# Designing a nanobody against a DsrE family protein

The nanobody covers two helical stretches and an adjoining loop on its target, a DsrE family protein from Gammaproteobacteria. All structures and outcomes here are computed predictions, and none has been measured.

Target sequence: MQHFLKNRRRFITMLAGAGAAIGLGRASAQDDQSGGQDDLYFPGDEPAHRVIYQLNHGDLEYQTHVLNSMTAMIGKYGGNVKIAVACFASGIHLLAKEPMREVDPEIYARVEGFATNYDVEWIACGNTMDTVGYTADDMRDFARIEQVGAAALMEYQEDGYAYVSW

Starting nanobody: QVQLVESGGGLVQPGGSLRLSCAASGFTLSFYAINWYRQVPGQGLEWVTSITAIGRTNYADSVKGRFTVSRDNPKSTVSLQMNSLKPEDTGVYYCMALNFLYSPEYHWGQGTQVTVSS

Structure prediction before any mutation:
Amino acid sequence: MQHFLKNRRRFITMLAGAGAAIGLGRASAQDDQSGGQDDLYFPGDEPAHRVIYQLNHGDLEYQTHVLNSMTAMIGKYGGNVKIAVACFASGIHLLAKEPMREVDPEIYARVEGFATNYDVEWIACGNTMDTVGYTADDMRDFARIEQVGAAALMEYQEDGYAYVSW
Amino acid sequence: QVQLVESGGGLVQPGGSLRLSCAASGFTLSFYAINWYRQVPGQGLEWVTSITAIGRTNYADSVKGRFTVSRDNPKSTVSLQMNSLKPEDTGVYYCMALNFLYSPEYHWGQGTQVTVSS
């Protein structure tokens, strides 16, 4: 019993630390993408679609809706969509190693899984971190820090990311 | 019905090779990360290797260079090629599938025995 629990925690950590750069295979893109229009995505190609979400609330229902929208995008496009999420206000706690406010454990685990298993970019607003009292060392290893999160959100859109809000 | 089934285990001499297979049914394997664990007698469960949904691999130091994990999503299988086998590789090998798309979800196989012995 004890060994299984320890290994499951170590597994989650090791999965998050996986460093191999691997694209989706052509067969994988065609066979496993349910309902996808993007079955011809090849490994190494730039994604044809790019989306950025703002995540700025702490309540479970809101956070669940944002993450489920990301799940739907991955279901439709597979590897042919690049997803970023800019976190502000109460959303910042999802990106902290030790959240100063309560976060749902399943949401917290899904955030890491999105980063490590599906290449989602998680952006922490540095100004929000300063207001709450987080330093860079307090943030999860996959989180990218942008001092002005709103500027990052704007710059992603200027680079061709579509913006989706909840 | 969701299932993971391991196969390909057996008895092999030191220096030999085995290829384990993990076959999935009842779910779409392409959205899952796959891990191999082994239970070594007297030592508990040890992580061996992983392959993510996008195909990134990682290996425990004890198996790097000897083991190779791969996935064949059209066939709903993941394979573990084990070369240069040593007595310390003896154990029950389990595959585990997990995803994070809806809720963290885990599926375990029943295991396959690998014995490396003269």
């Amino acid at each position: 019993m004890q060994h299984f629990l320890k290994n499951r925690r170590r597994f989650i950590t090791m999965l998050a630390g996986a460093g191999a750069a691997i694209g989706l295979g052509r067969a994988s893109a065609q066979d496993d993408q349910s309902g996808g229009q993007d079955d011809l995505y090849f490994p190494g190609d730039e994604p044809a679609h790019r989306v950025i979400y703002q995540l700025n609330h702490g309540d479970l229902e809101y956070q669940t809706h944002v993450l489920n929208s990301m799940t739907a995008m991955i279901g439709k496009y597979g590897g042919n969509v690049k997803i970023a999420v800019a976190c502000f206000a109460s959303g910042i706690h999802l990106l902290a190693k030790e959240p100063m406010r309560e976060v749902d454990p399943e949401i917290y685990a899904r955030v890491e899984g999105f980063a490590t298993n599906y290449d989602v970019e998680w952006i922490a607003c540095g100004n929000t971190m300063d207001t709450v009292g987080y330093t860079a060392d307090d943030m999860r290893d996959f989180a990218r820090i942008e001092q002005v999160g709103a500027a990052a959100l704007m710059e992603y859109q200027e680079d061709g990311y579509a913006y989706v809000s909840w | 019905q969701v299932q993971l089934v391991e196969s390909g285990g057996g008895l092999v001499q030191p220096g030999g090779s085995l290829r384990l297979s993990c076959a999935a049914s009842g779910f779409t394997l392409s959205f899952y990360a796959i891990n191999w664990y082994r239970q070594v007698p007297g030592q508990g469960l040890e992580w061996v290797t992983s392959i993510t949904a996008i195909g990134r691999t990682n290996y425990a130091d004890s198996v790097k260079g000897r083991f190779t994990v791969s996935r064949d999503n059209p066939k709903s299988t993941v394979s573990l090629q084990m070369n240069s086998l040593k007595p310390e590789d003896t154990g029950v090998y389990y595959c585990m599938a997990l995803n994070f798309l809806y809720s963290p979800e885990y599926h375990w196989g029943q295991g396959t025995q690998v014995t490396v012995s003269s």

Numbering is sequential along each chain, with no antibody scheme. At the start, the binder's CDR3 lies across both helical stretches, with L101 against target T71, I74 and Y118. CDR2 meets target N117, Y118 and D119, while F31 in CDR1 rests on target I74 and G75. Each candidate is made from, and compared with, the best design so far, called the baseline.

Candidate 1. The mutations are N35F, N58K and P104N. Binder N35 (CDR1) and N58 (CDR2) have no persistent target contact, while P104 (CDR3) rests against target E106 and R110. How would you characterise their impact on the bound state? Result: it is predicted to be greatly destabilised, and the baseline stays. No reliable binding arrangement emerges. Losing proline's rigidity may loosen CDR3, but the three effects cannot be separated.

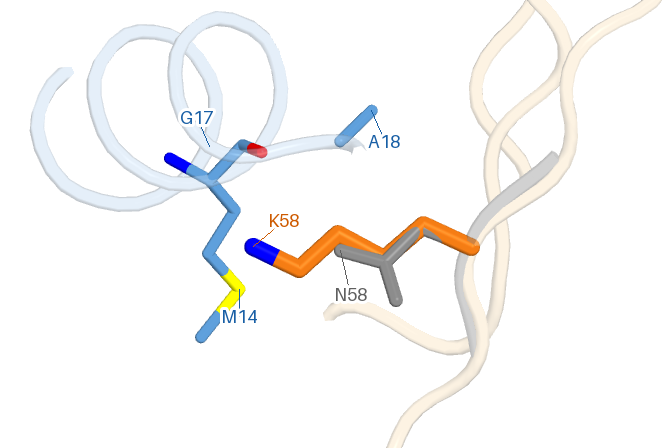
N58K overlaid on the baseline pose, with the old side chain gray, the new one orange, and target M14, G17 and A18 blue. In every panel, a dashed line is a polar contact in that particular model; some don't hold up in repeat predictions, and the text doesn't count them.

Candidate 2. S50V and R56N both fall in CDR2, where S50 has no lasting target partner and R56 forms a salt bridge with target D119. Good or bad for binding? Result: bad, in the prediction, so neither is kept. The binder's placement becomes uncertain. Asparagine is shorter than arginine and uncharged, making the lost salt bridge a plausible cause, though S50V may contribute.

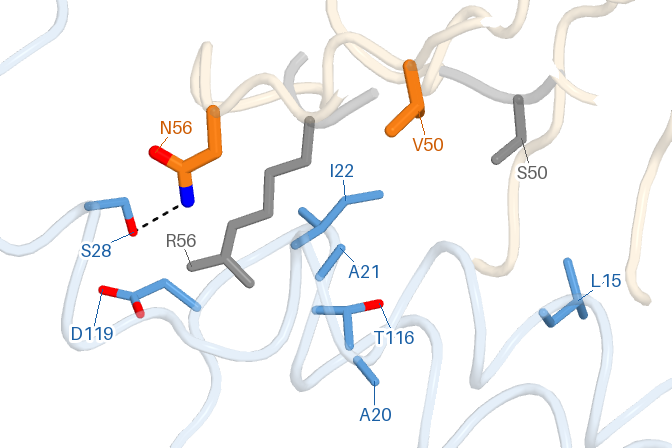
R56N and S50V, with target residues including T116 and D119.

Candidate 3. L101W and Y102L change neighbours in CDR3. L101 nestles against target T71, I74 and Y118, with backbone hydrogen bonds to T71 and R110; binder Y102 also contacts those last two. Do the mutations leave affinity intact? Result: no, predicted affinity drops sharply, and both are discarded. The model finds no convincing pose. Tryptophan may be too bulky for the leucine's site, although this pair does not isolate it.

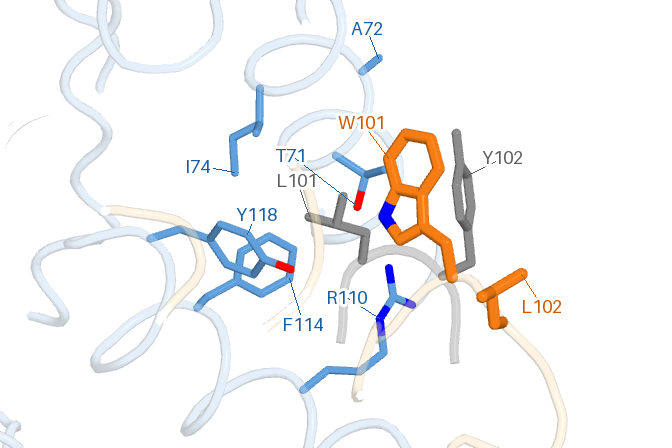
L101W and Y102L overlaid on the baseline pose, with target T71, I74, R110 and Y118.

Candidate 4. L98E puts a negative charge at a CDR3 position with no regular target contact. Would swapping the baseline for this variant improve our hit? Result: yes, a predicted improvement, and it becomes the baseline. The pose shifts, and E98 just grazes target N117. A polar side chain may suit these surroundings better than leucine, but so faint a contact does not explain the gain.

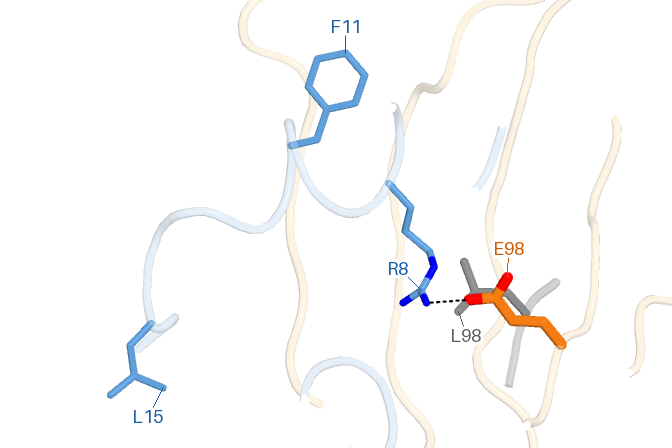
L98E, with target R8, F11 and L15.

Candidate 5. N58T exchanges one small polar side chain for another in CDR2, where N58 has no consistent target partner. Is binding tightened or loosened? Result: seemingly neither, as modelled, so the baseline stands. In a shifted pose, T58 brushes target L5 and framework Y37 meets target I12. These additions apparently bring little net benefit.

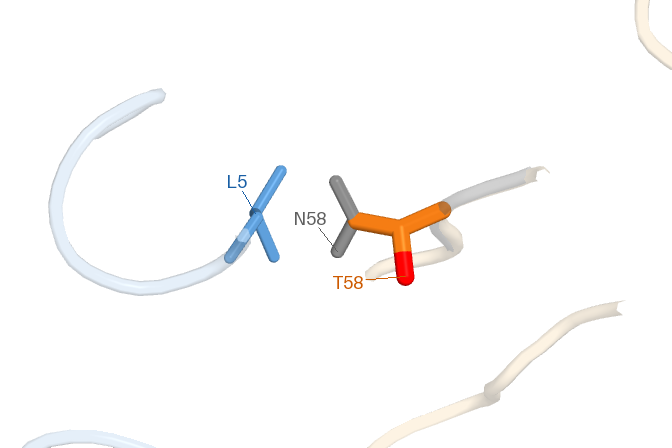
N58T, with the baseline overlaid on the new pose beside target L5.

Candidate 6. This one combines A53N in CDR2 with F100Q and L101S in CDR3. A53 lies against target Y118, F100 against target R110 and G113, and L101 against target T71, I74 and Y118. Is this bad news for binding? Result: yes, very bad news in the prediction, and nothing is kept. No dependable pose remains. Making three nonpolar side chains polar probably removes important packing, with each mutation's share unknown.

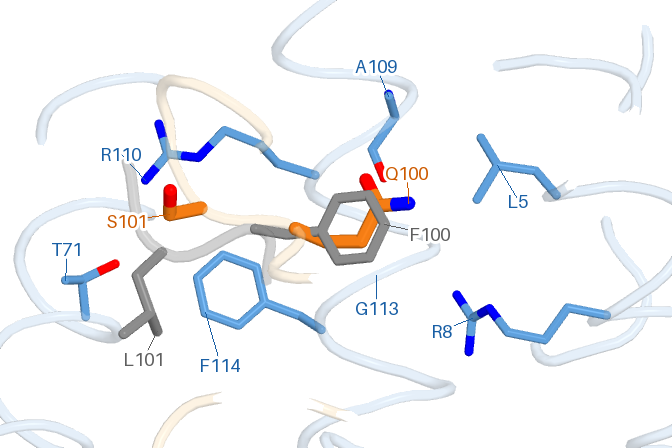
F100Q and L101S overlaid on the baseline pose, with target T71, R110, G113 and F114.

Candidate 7. N58V places a branched hydrophobic residue in CDR2, replacing an asparagine with no stable hold on the target. What is its impact on the bound state? Result: the modelled bound state is about as stable as before, and N58 stays. V58 finds no steady partner, and the shifted pose loses the packing between binder I54 and target Y118. With threonine also neutral, position 58 appears fairly tolerant.

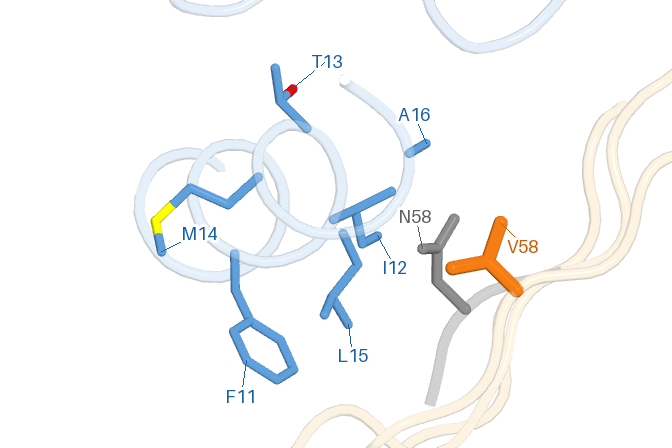
N58V, with the target stretch from F11 to A16.

Candidate 8. T57S removes a methyl group from a CDR2 residue that makes no sustained target contact. Good or bad for binding? Result: neither, by computation, and the baseline is unchanged. S57 is similarly unengaged, although the pose shifts and framework Y37 settles against target I12. The methyl group probably contributes little to the interface.

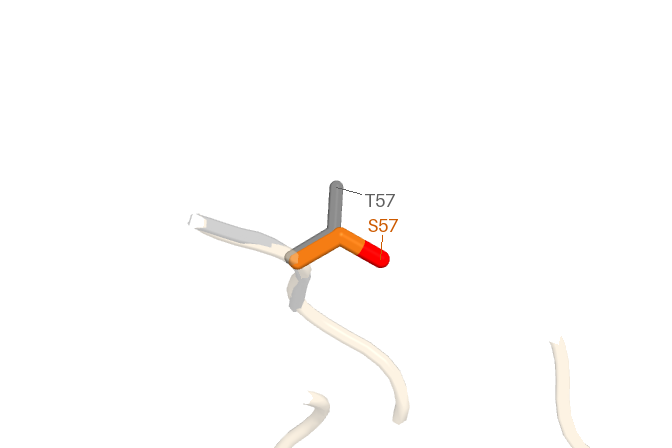
T57S, with the baseline overlaid on the new pose and no target residue near enough to draw.

Candidate 9. G55Q and T57I alter CDR2 residues without steady target contacts, while N99L alters a CDR3 residue that skims target Y118. Does affinity remain intact? Result: no, predicted affinity drops, so all three are set aside. The binder adopts a different pose, with Q55 against target P43, I57 unengaged and L99 still skimming target Y118. Glycine permits backbone shapes that other residues resist, so its loss might reshape CDR2, but the other mutations could equally be responsible.

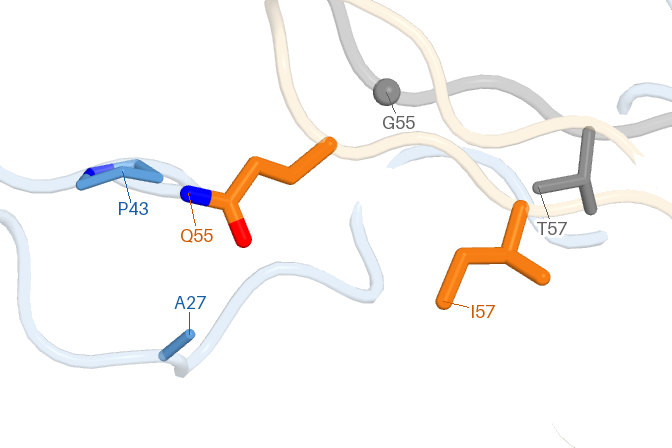
G55Q and T57I, with target A27 and P43.

Candidate 10. The mutations are I54R, R56V and L101W. In CDR2, I54 leans on target Y118 and D119, and R56 pairs with the charge of D119; in CDR3, L101 contacts target T71, I74, R110 and Y118. Would adopting this variant improve our hit? Result: no, it is a large predicted setback, and the baseline holds. The binder cannot be placed reliably. Valine cannot make the salt bridge, and arginine at 54 evidently does not rescue the combination. Crowding by W101 is again a suspect, though never tested alone.

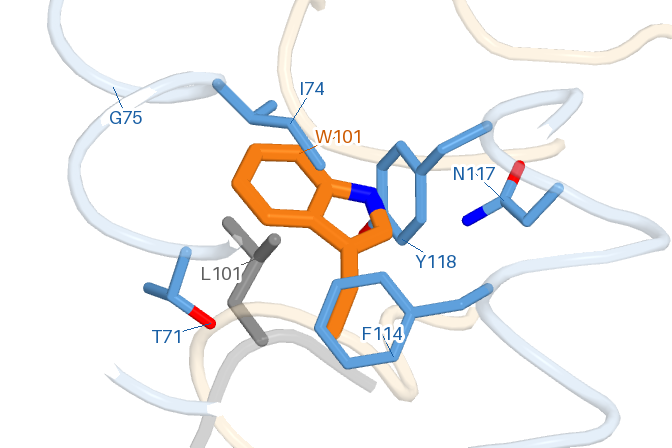
L101W overlaid on the baseline pose, with target T71, I74, F114 and Y118.

Candidate 11. L101N changes only the CDR3 leucine that sits among target T71, I74 and Y118, substituting a polar residue of similar size. Is binding tightened or loosened? Result: greatly loosened, by the look of the prediction, and L101 stays. No trustworthy pose is found. This single mutation shows that position 101 matters in its own right. An amide is costly to bury without hydrogen-bond partners, so the site probably needs a hydrophobic occupant.

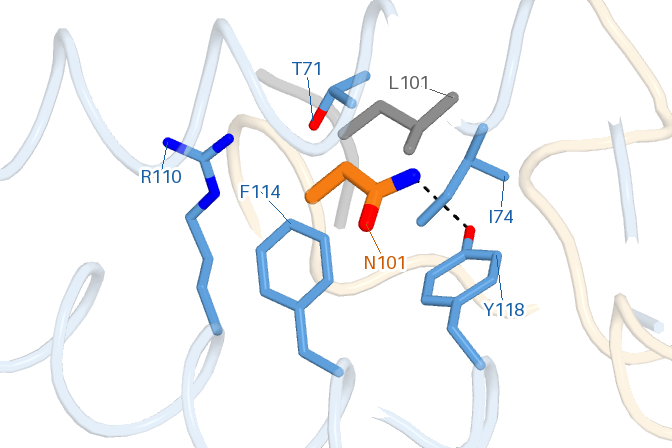
L101N, with target T71, I74, R110, F114 and Y118.

Candidate 12. Y106L replaces an aromatic residue in the binder's CDR3 that has no persistent target contact. May I ask whether this is bad news for binding? Result: yes, the prediction is bad news, and the tyrosine is retained. The pose shifts, and L106 has no steady target contact either. The contacts leave this unexplained; perhaps the ring helps support the loop's shape.

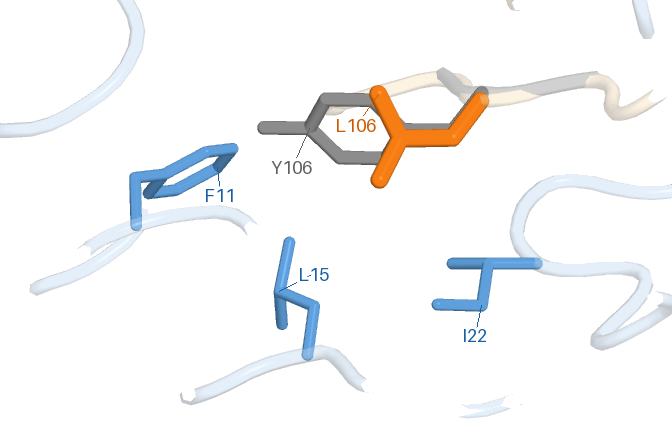
Y106L, with the baseline overlaid on the new pose beside target F11, L15 and I22.

Candidate 13. S103R introduces a long, positively charged side chain in CDR3, where serine only lightly touches target E106 and R110. How would you characterise its impact on the bound state? Result: the bound state is predicted to be stabilised, and S103R joins L98E in the baseline. The pose shifts, and R103 lies against target E106. Greater reach and attraction to the acidic glutamate may both help, although no salt bridge is seen.

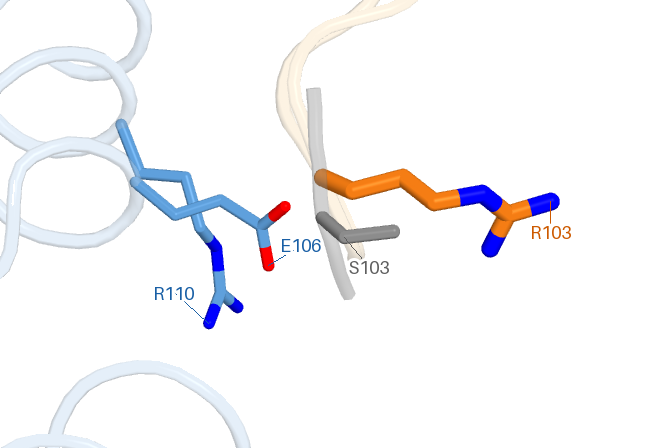
S103R, with target E106 and R110.

Candidate 14. A33G in CDR1 accompanies F100Y and Y102L in CDR3. A33 rests on target N117, F100 on target R110, G113 and N117, and Y102 on target T71. Good or bad for binding? Result: good, as modelled, and all three enter the baseline. In the shifted pose, G33 makes a backbone hydrogen bond to target N117. Y100 keeps the phenylalanine's contacts and adds packing and a backbone hydrogen bond with target Y118, while L102 only grazes target T71 and R110. Binder L101 gains contact with target F114, and binder P104 with target R110. The added hydrogen bonds may improve the fit, but no single mutation can be credited. Y102L being acceptable here points suspicion towards L101W in candidate 3.

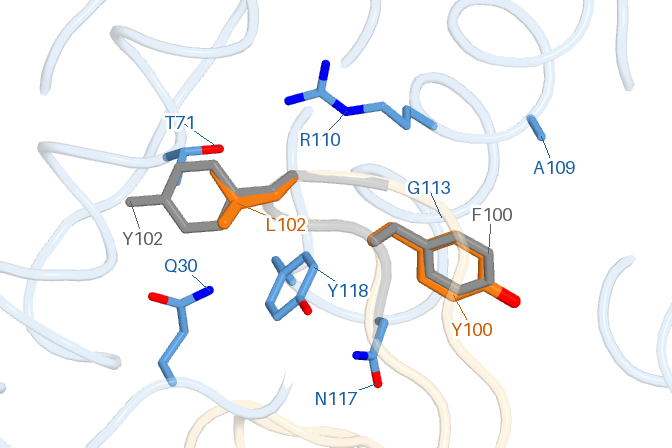
F100Y and Y102L, with the baseline overlaid on the new pose beside target T71, R110, G113, N117 and Y118.

Candidate 15. R103S restores the original CDR3 serine, now that the arginine makes only glancing contact with target E106 and R110. Does this leave affinity intact? Result: no, computed affinity drops, and R103 remains. The pose shifts, and serine brushes the same residues, so the contacts do not account for the difference. Longer-range attraction between arginine and target E106 would fit both this result and candidate 13.

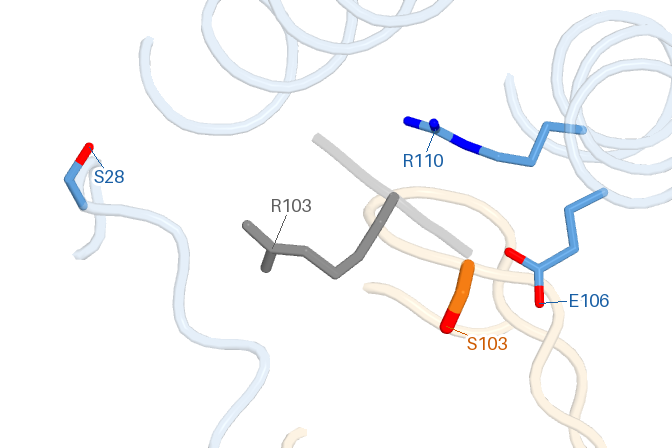
R103S, with target S28, E106 and R110.

Candidate 16. S30R changes a CDR1 residue with no regular target partner, and I54M changes the CDR2 residue lying against target Y118 and D119. Would swapping in this variant improve our hit? Result: yes, an improvement is predicted, and both are carried forward. The pose shifts, and R30 presses against target D32, forming a salt bridge. M54 retains the isoleucine's partners and also reaches target I74, G78 and G79. The new charge pair, methionine's flexible reach, or both could explain the gain.

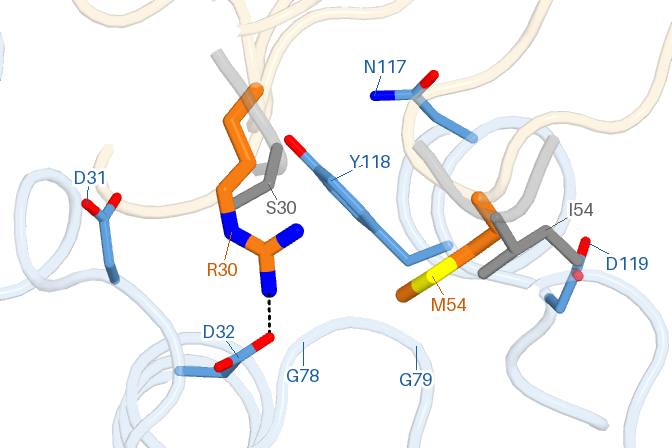
I54M and S30R, with target D32, G78, G79, Y118 and D119.

Candidate 17. G33N, A53G and L101I place one mutation in each CDR. G33 and A53 make backbone hydrogen bonds to target N117, A53 also touches target Y118, and L101 fits among target T71, I74, F114 and Y118. Is binding tightened or loosened? Result: much loosened, going by the model, and none is kept. No credible pose emerges. Asparagine might crowd target N117, glycine might slacken CDR2, and isoleucine's branching might fit poorly, but these possibilities are not separated.

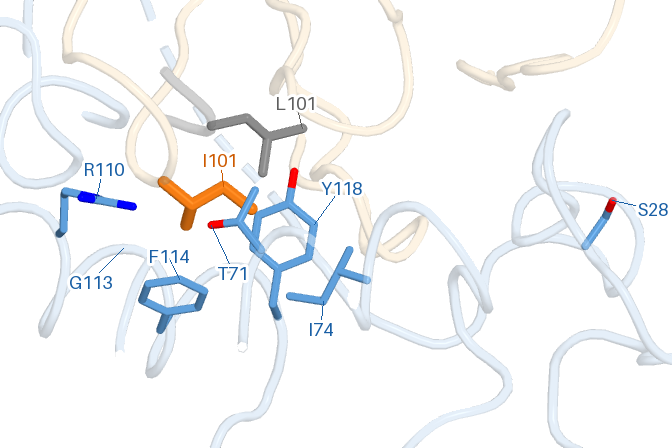
L101I, with target T71, I74, R110, F114 and Y118.

The best design overall is candidate 16, predicted to bind far better than the start and with a confidently modelled interface. It carries S30R, A33G, I54M, L98E, F100Y, Y102L and S103R.

Final nanobody: QVQLVESGGGLVQPGGSLRLSCAASGFTLRFYGINWYRQVPGQGLEWVTSITAMGRTNYADSVKGRFTVSRDNPKSTVSLQMNSLKPEDTGVYYCMAENYLLRPEYHWGQGTQVTVSS

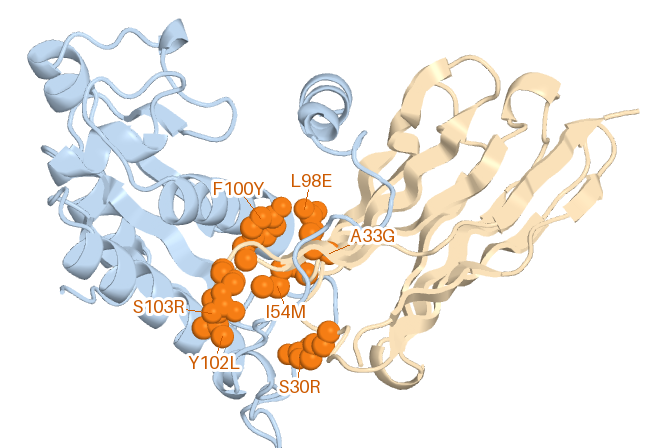
The whole final complex, with the target pale blue, the binder pale orange, and side chains that differ from the start as orange spheres.

What does this target want from a binder? The predictions favour a hydrophobic centre built on leucine at 101, fitted against target T71, I74, F114 and Y118. Beside it, an aromatic residue at 100 covers target R110, G113, N117 and Y118, and proline at 104 meets target E106, A109 and R110. Binder F31 and a flexible methionine at 54 extend the packing around target I74. Small residues at 33 and 53 make backbone hydrogen bonds to target N117, while framework Y37, L45 and W108 gather around target I12.

Around that centre, the predictions favour complementary charges: arginine at 30 for target D32, at 56 for target D119 and at 103 near target E106, plus glutamate at 98, which forms a salt bridge with target R8 in the final model. Single mutations support the choices at 98, 101 and 103; the other preferences rest on grouped mutations or modelled contacts. Binder positions 57 and 58 tolerate the small substitutions tried alone.

The predictions argue against a polar residue at 101 and, less directly, against a bulky one there or the loss of R56 or P104. They also favour keeping binder Y106, a reminder that a residue without a steady target contact is not always free to change.